Target, a glycosyltransferase from Eubacteriales: MTNKEKNFASAVVYIHNAENRVEIFLTTIMEVMEENFEHSEIICVNDSSDDNSLNLIKKVSVLASTTSISVINMSYFHGLELSMNAGVDMSIGDFVFEFDNTYVSASKDGV
Starting design, an antibody Fv with heavy chain (HC) then light chain (LC), each numbered sequentially from its own first residue: VH: QVQLQQSGAELMNPGASVKISCKSTGYTSTKYKVEWVKQRPGHGLEWMGEIWPLVDVTNHNEKFKGKAIFTADASSNTAYMELSSLTSEDSAVYYCARTTFPRPWYLKYWGQGTLVTVSA VL: DVLMTQTPLSLPVSLGDQASISCRSSQTLEGIFGEYFIEWYLQKPGQSPKLLIYKLSNRASGVPDRVSGSGSGTDFTLKISRVEAEDLGVYYCFQALLKPSTFGGGTKLEIK

This is the structural model for those sequences.
Amino acid sequence: MTNKEKNFASAVVYIHNAENRVEIFLTTIMEVMEENFEHSEIICVNDSSDDNSLNLIKKVSVLASTTSISVINMSYFHGLELSMNAGVDMSIGDFVFEFDNTYVSASKDGV
Amino acid sequence: QVQLQQSGAELMNPGASVKISCKSTGYTSTKYKVEWVKQRPGHGLEWMGEIWPLVDVTNHNEKFKGKAIFTADASSNTAYMELSSLTSEDSAVYYCARTTFPRPWYLKYWGQGTLVTVSA
Amino acid sequence: DVLMTQTPLSLPVSLGDQASISCRSSQTLEGIFGEYFIEWYLQKPGQSPKLLIYKLSNRASGVPDRVSGSGSGTDFTLKISRVEAEDLGVYYCFQALLKPSTFGGGTKLEIK
């Protein structure tokens, strides 16, 4: 018997040209939300991606069961701060978690 | 107990195509990926790509785009990989492996491997 | 693509020795919750690979306590505290954080 948090939780997720990681990024967030909260939402803020990110978000969202998933499409590139503000403004959770997946692929130390 | 059964060994002519099956048996979730792995004789493991049937997603290692096509039939719990335009470079053992959501990053269940031999 | 570099290529040991295998990634494998998306697999001769370790240090079911994983950033280690005959084979590290997923080149653990 798991003891889940009863307060509503929102995850606001920034997406810009993240096709190589959005699948793992989003499914990891879904897992955590569904395991820990009775009521939750994920708000994906798509900051004018021009790769396969939006399509992958839509396809992966089929996996959600108790978490609702919404997408905000920014009409032009706004950057992380303004995009996250838009996502937070649309959130309804008692708790709001912000997630950034803007990390690029290469570590300076690893190269 | 989940088990993966792959189709039998294939002896192929250059330029032909081959389709390898990977059937899952036992209790299984519908939220799974099938990963495909190549191992040439005397070489290490090489990730070829994956298919996630429920969400209709495939990912390829760039080396295998145009070489390998991944499909699945959910009603029979069977995934397929088709290799085209076979050359001697394609002679290898091919494994299927399976993950489940929420842990798509670990390959718990492995097939027994399918040997493909392409005559020179 | 994330390059996974394993060392050594071959690791000869005596039974009962400690074995240590290194894997270095070309970029961090840390996920958004601080977890590391690195796995270790063992392939015995004539067999399919078998999962040993997932998410850095978690042992898969049936893997003995003498097998452990550790690391951070881009540097990862698999240790076997007392090598037994059943530990012999080729060990692979594997990253699943970024697509395409990639294996290390393998380390053969063998008897001296």
Every structure and every outcome below comes from computation rather than measurement, so each statement about binding is a prediction.

### HC K33Y

What happens when K33, a lysine in CDR-H1, becomes tyrosine? This candidate is predicted to bind worse, and the working design stays as it is. In the working design, K33 forms a salt bridge with the target's E23. Y33 still reaches E23, with a hydrogen bond and some packing, but it carries no positive charge to set against the glutamate, which probably matters here. The changes spread: HC W52 picks up the target's K59, and LC K55 and K99 form salt bridges with E31 and E23, while HC D56 loses both its backbone hydrogen bond and its salt bridge to K59.

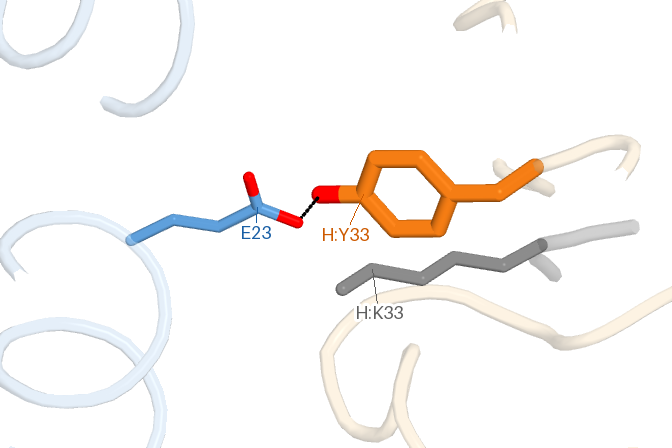
HC K33Y beside the target's E23, with the old side chain in gray, the new one in orange and the target in blue. Dashes in these pictures mark polar contacts in a single prediction; only those that persist from model to model count as bonds in the text.

### HC W105N with LC F33S

Can two aromatic residues, W105 in CDR-H3 and F33 in CDR-L1, give way to small polar ones? The modelled interface deteriorates sharply, and neither mutation is kept. W105 has no lasting contact with the target, but F33 lies against T28, I29, V32 and F99. The model places neither N105 nor S33 reliably, so there are no new contacts to read. Serine is small and polar, a likely mismatch for that largely greasy surface, though the pair was tried together and the blame can't be divided.

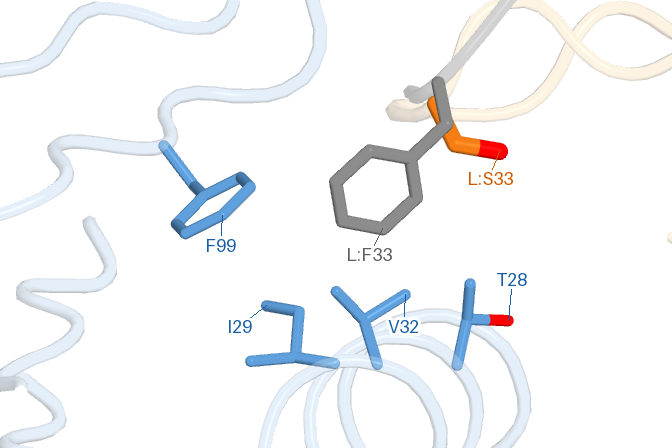
LC F33S near the target's T28, I29, V32 and F99.

### LC L97I

Does it matter whether position 97, in CDR-L3, holds leucine or its isomer isoleucine? Apparently so: this candidate ranks lower, and L97 stays. The leucine makes only glancing contact with the target's N20, R21 and I24, and the isoleucine has no dependable modelled position. The two side chains match in size and polarity and differ only in shape, so the contacts don't explain the drop.

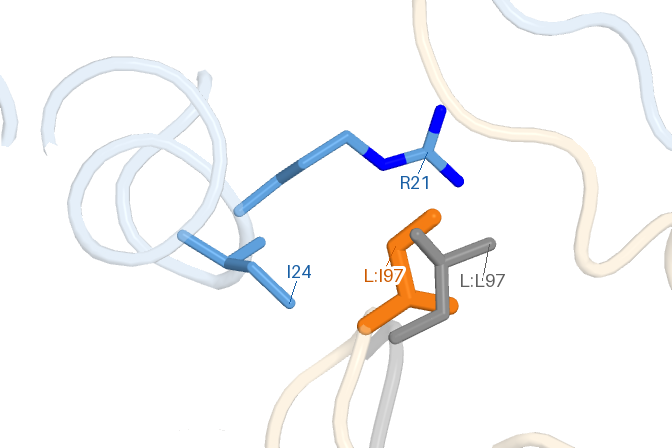
LC L97I near the target's R21 and I24.

### HC P102Y

Would a large aromatic side chain at position 102, in CDR-H3, find more to hold than proline does? It finds a new partner, yet it makes a poorer predicted binder, so the proline remains. P102 only grazes the target's E31, whereas Y102 hydrogen-bonds to S65. Elsewhere HC V55 gains contact with V62, but HC D56 loses its backbone hydrogen bond and salt bridge to K59, and HC V57 loses L56. One plausible reading is that the bulkier residue costs the neighboring loop more than its own new bond returns.

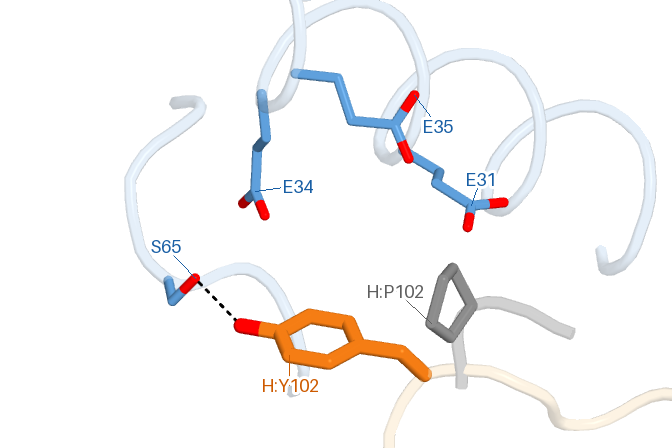
HC P102Y near the target's E31, E34, E35 and S65.

### LC F33V with LC L98K

Can valine stand in for the phenylalanine at 33 in CDR-L1, while L98 in CDR-L3 turns into lysine? Predicted binding is much weaker, and both mutations are dropped. F33 covers T28, I29, V32 and F99 on the target; L98 rests on R21. Neither replacement is placed with confidence. Valine is nonpolar but smaller than phenylalanine, and the lysine would bring positive charge toward the positively charged R21. Either could contribute, and this candidate can't say which does.

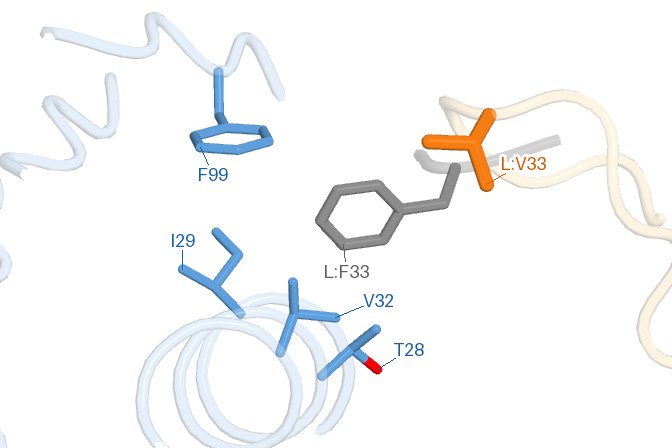
LC F33V, laid onto the earlier design's pose, near the target's T28, I29, V32 and F99.

### HC L54A with HC P102R

What if L54 in CDR-H2 shrinks to alanine while P102 in CDR-H3 becomes arginine? The pair ranks lower, leaving the working design unchanged. Both original residues have slight contacts, L54 with the target's L63 and P102 with E31. Both replacements lose them. An arginine near the acidic E31 might look attractive on charge alone, but in the model R102 forms no lasting contact there. The share owed to each mutation remains open.

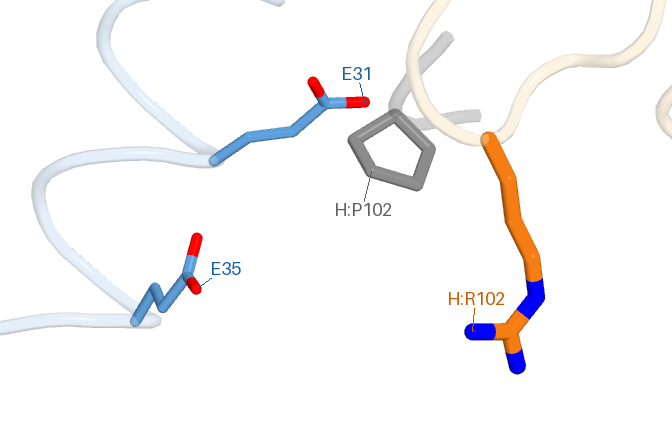
HC P102R near the target's E31 and E35.

### LC I32G

How much does the side chain of I32, in CDR-L1, contribute? A great deal, it seems, since without it the candidate is predicted to bind far worse, and I32 is retained. The isoleucine lies against the target's F25, I29 and F99, all hydrophobic. Glycine has no side chain to offer them, which probably accounts for much of the loss, and the model gives no trustworthy placement for G32.

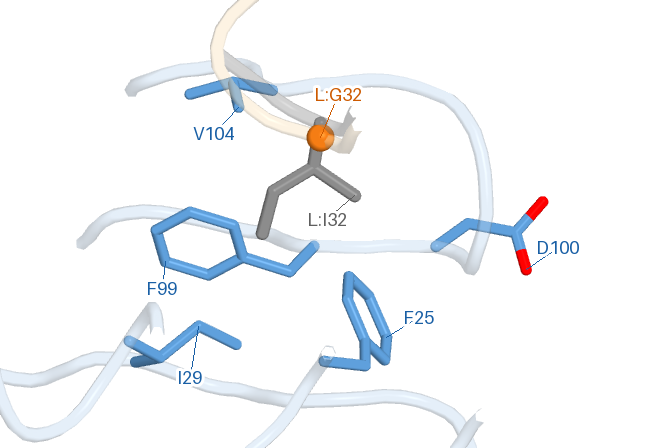
LC I32G near the target's F25, I29, F99, D100 and V104.

### HC P102A

Is the proline at 102, in CDR-H3, needed at all, or will plain alanine do? Predicted binding is essentially unchanged, and the working design keeps its proline. A102 makes the same faint contact with the target's E31 that P102 made. Both are small and nonpolar, which fits the even result.

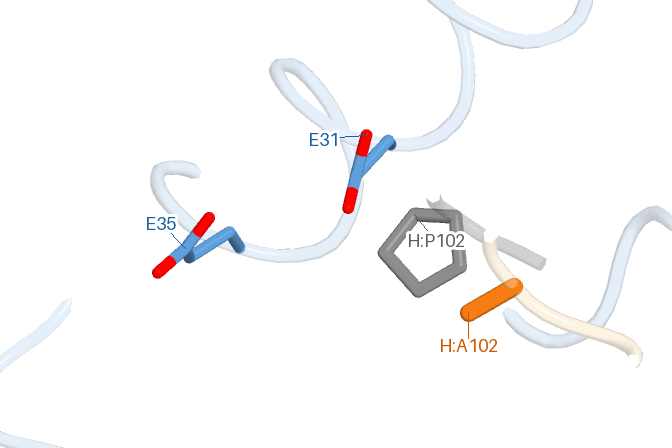
HC P102A near the target's E31 and E35.

### HC V57K with LC L97K

Can lysine replace a hydrophobic residue at both V57, in CDR-H2, and L97, in CDR-L3? The modelled interface becomes much worse, and neither lysine is carried forward. V57 sits against the target's L56 and K59, while L97 lightly meets N20, R21 and I24. Neither new residue has a reliable pose. Each would put positive charge close to a positive target residue, K59 in one case and R21 in the other, so repulsion is a reasonable suspicion. The two effects aren't separated.

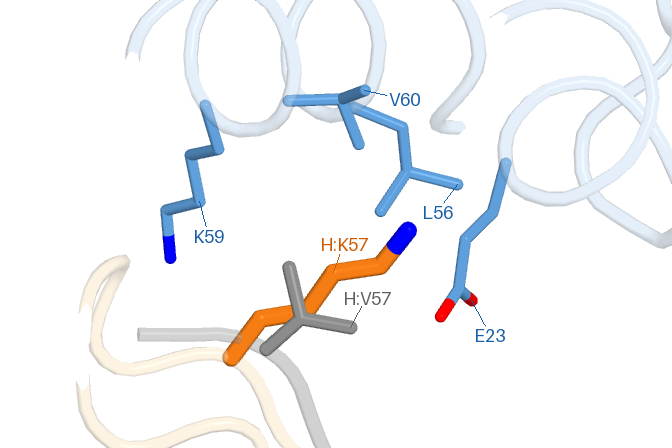
HC V57K, laid onto the earlier design's pose, near the target's E23, L56, K59 and V60.

### HC V55L with HC V57L

Do slightly larger hydrophobic residues suit CDR-H2, with both V55 and V57 changed to leucine? This candidate ranks far higher and becomes the new working design. L55 keeps the target's K59 and L63 and adds V62; L57 keeps L56 and K59. Around them, HC W52 gains a hydrogen bond to E23, HC L54 meets V62 and HC F101 meets M30, while HC D56 gives up its salt bridge with K59. Leucine's extra nonpolar bulk probably helps against this hydrophobic stretch, but the two mutations arrive together and share the credit.

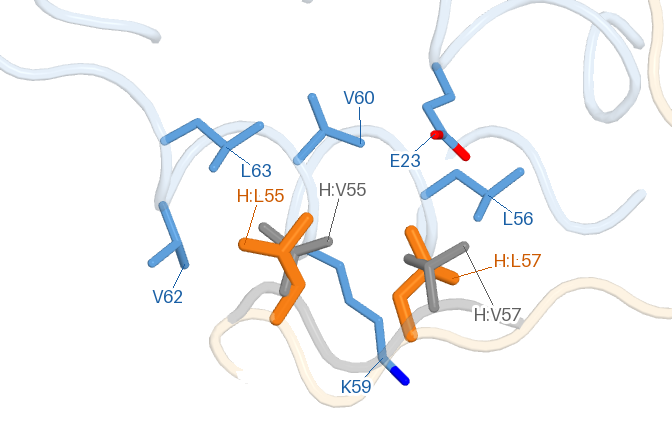
HC V55L and HC V57L near the target's E23, L56, K59, V60, V62 and L63.

### HC P102K with LC I32Y

What do a lysine at 102 in CDR-H3 and a tyrosine at 32 in CDR-L1 do to the improved design? Together they make a far poorer predicted binder, so the double-leucine design stands. P102 has only its faint touch on the target's E31, but I32 covers F25, I29 and F99. Neither new side chain settles into a dependable position. Tyrosine is larger than isoleucine and carries a polar hydroxyl, so it may fit that hydrophobic patch poorly, though K102 could also be responsible.

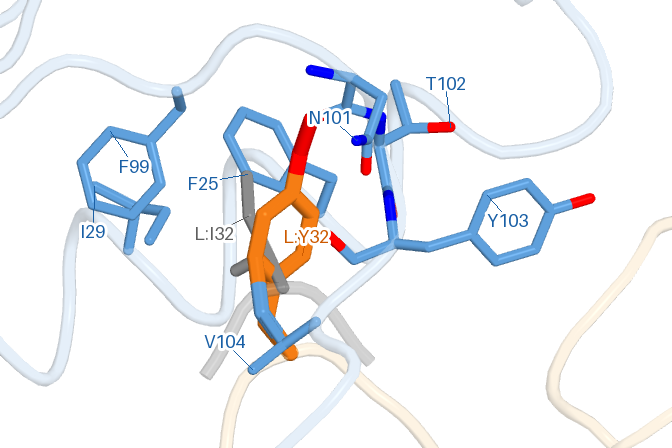
LC I32Y near the target's F25, I29, F99, N101, T102, Y103 and V104.

### LC K99Q

Is a charged side chain needed at position 99, in CDR-L3, or will neutral glutamine serve? Glutamine is the better predicted binder, and K99Q joins the working design. The backbone hydrogen bond between this residue and the target's N20 is preserved, as is the packing there. What changes is the link to E23, where a salt bridge becomes a hydrogen bond. On charge alone one might expect a loss, so the contacts don't explain the gain; they show only that glutamine keeps the same partners.

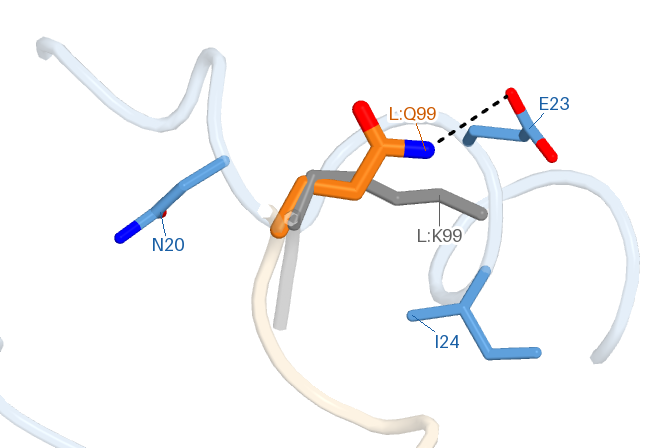
LC K99Q near the target's N20, E23 and I24.

### LC L98Q

Does the neighboring CDR-L3 residue, L98, also accept glutamine? It does, with no real change in the modelled interface, so the working design keeps leucine. L98 rests on the target's R21, and Q98 touches both R21 and N20. A neutral polar side chain seems as acceptable as a greasy one beside these two polar residues.

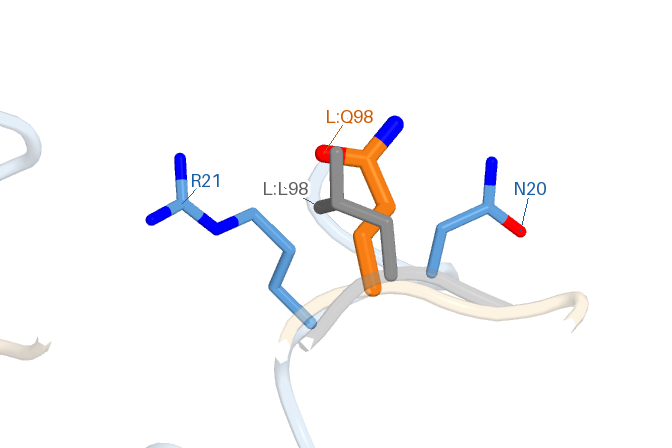
LC L98Q near the target's N20 and R21.

### HC P104V with LC I32P

What if a proline leaves CDR-H3, through P104V, while another enters CDR-L1, through I32P? The candidate ranks higher, and both mutations are carried forward. Position 104 has no lasting target contact before or after. P32 keeps the target's F25, I29 and F99 and adds T28; nearby, LC F37 also gains T28 and LC L97 gains F25. Proline is compact and nonpolar, which plausibly suits this patch, but V104 was never tested apart from it.

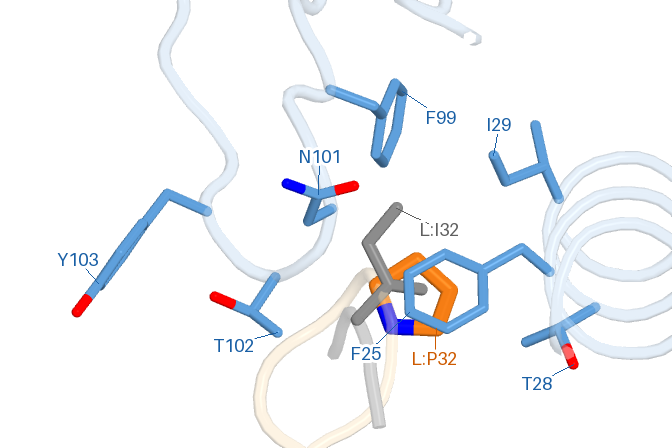
LC I32P near the target's F25, T28, I29, F99, N101, T102 and Y103.

### HC W52K

Could W52, in CDR-H2, be traded for a lysine, given the acidic E23 nearby? Predicted binding is far weaker, and the tryptophan stays. W52 hydrogen-bonds to the target's E23 and lies against both E23 and L63. K52 does form a salt bridge with E23, but it loses L63. HC K31 and K33 also lose their bonds to L63 and E23, and HC L54 loses V62. New contacts, including backbone hydrogen bonds from LC G31 and P32 to N101, don't compensate. The new charge probably can't replace tryptophan's broad aromatic surface.

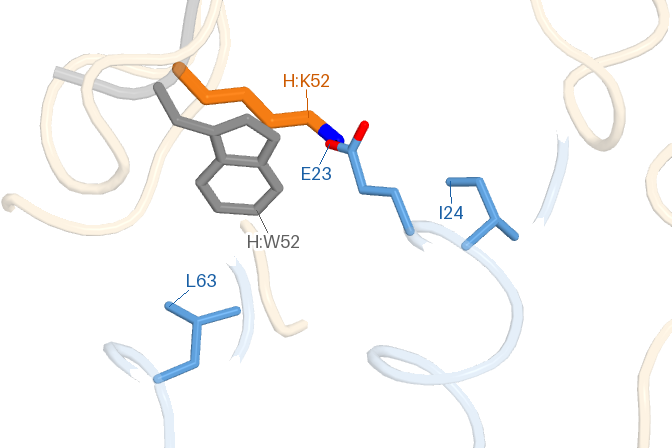
HC W52K near the target's E23, I24 and L63.

### HC K31L with HC R103K

Can K31 in CDR-H1 become leucine while R103 in CDR-H3 becomes lysine? This pair is predicted to bind worse, and the working design holds. K31 hydrogen-bonds to the backbone of the target's L63 and packs there; L31 does neither. R103 has a backbone hydrogen bond to E31 and a salt bridge with E35, whereas K103, despite its equal charge, only brushes both. HC L54 also loses V62, and HC F101 loses E31. Leucine can't form a side-chain hydrogen bond, a likely part of the cost, but the two mutations can't be weighed separately.

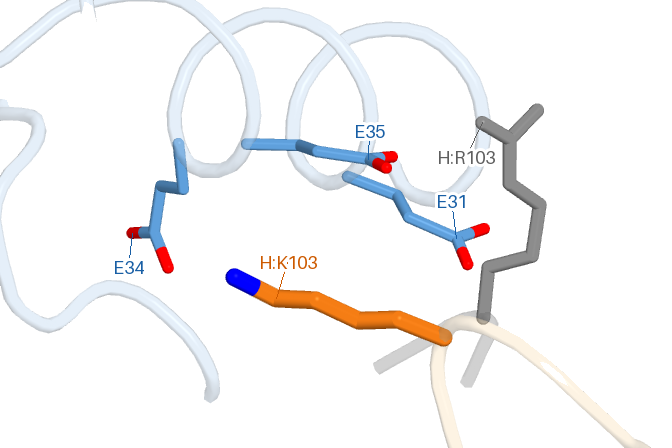
HC R103K near the target's E31, E34 and E35.

### HC K31H with HC Y106I

Does histidine serve better at 31 in CDR-H1, with Y106 in CDR-H3 changed to isoleucine? The modelled interface deteriorates, so both original residues remain. H31 still lies against the target's L63 but loses the hydrogen bond to its backbone. Y106 makes slight contact with E31, and I106 makes none that lasts. HC W105 gains T27, while HC W52 loses its hydrogen bond to E23 and HC L54 loses V62. The missing bonds may explain the drop, though not which mutation causes it.

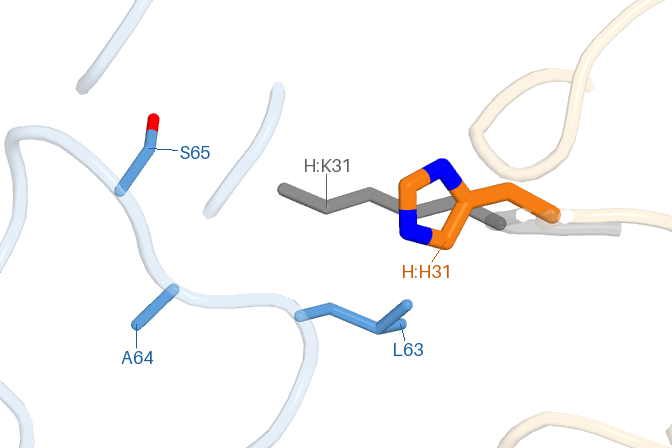
HC K31H near the target's L63, A64 and S65.

### The design that remains

The best predicted binder is the design carrying HC V55L, V57L and P104V with LC I32P and K99Q. It ranks far above the starting design, and its interface is modelled with confidence.

Final design, HC then LC: VH: QVQLQQSGAELMNPGASVKISCKSTGYTSTKYKVEWVKQRPGHGLEWMGEIWPLLDLTNHNEKFKGKAIFTADASSNTAYMELSSLTSEDSAVYYCARTTFPRVWYLKYWGQGTLVTVSA VL: DVLMTQTPLSLPVSLGDQASISCRSSQTLEGPFGEYFIEWYLQKPGQSPKLLIYKLSNRASGVPDRVSGSGSGTDFTLKISRVEAEDLGVYYCFQALLQPSTFGGGTKLEIK

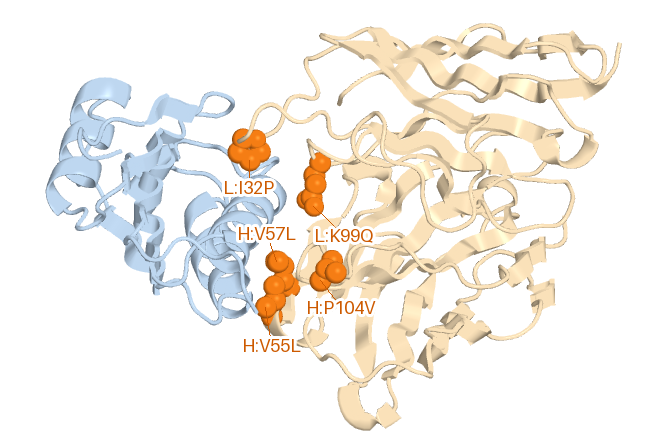
The whole final complex, with the target in pale blue, the binder in pale orange, and the side chains that differ from the start (HC L55, L57 and V104; LC P32 and Q99) as orange spheres.

### What this target wants from a binder

The predictions favor a hydrophobic CDR-H2 against the target's L56, V62 and L63, with leucine at HC 55 and 57 and tryptophan at HC 52. Lysine at 52 is strongly disfavored; lysine at 57 also looks poor, though it was tried only alongside another mutation.

Around the target's acidic E23, they favor a positive charge at HC 33, where tyrosine does worse. More charge isn't automatically better: neutral glutamine is preferred at LC 99. At HC 31, lysine's bond to the L63 backbone seems worth keeping, and at HC 103 so does arginine's hold on E31 and E35, but both lessons rest on paired mutations.

On the light chain, F25, I29 and F99 call for nonpolar side chains. Phenylalanine looks best at LC 33, and a compact residue such as proline or isoleucine at LC 32, where glycine fails badly and tyrosine, in a pair, fares no better. LC 97 prefers leucine to isoleucine for reasons the contacts don't show. LC 98 is tolerant, taking leucine or glutamine equally.

At HC 102, small and nonpolar is the safe choice. Alanine matches proline, tyrosine does worse, and arginine and lysine appear only in pairs that rank lower. The broader caution is that a new hydrogen bond or salt bridge doesn't guarantee a better predicted binder if neighboring contacts are lost to gain it.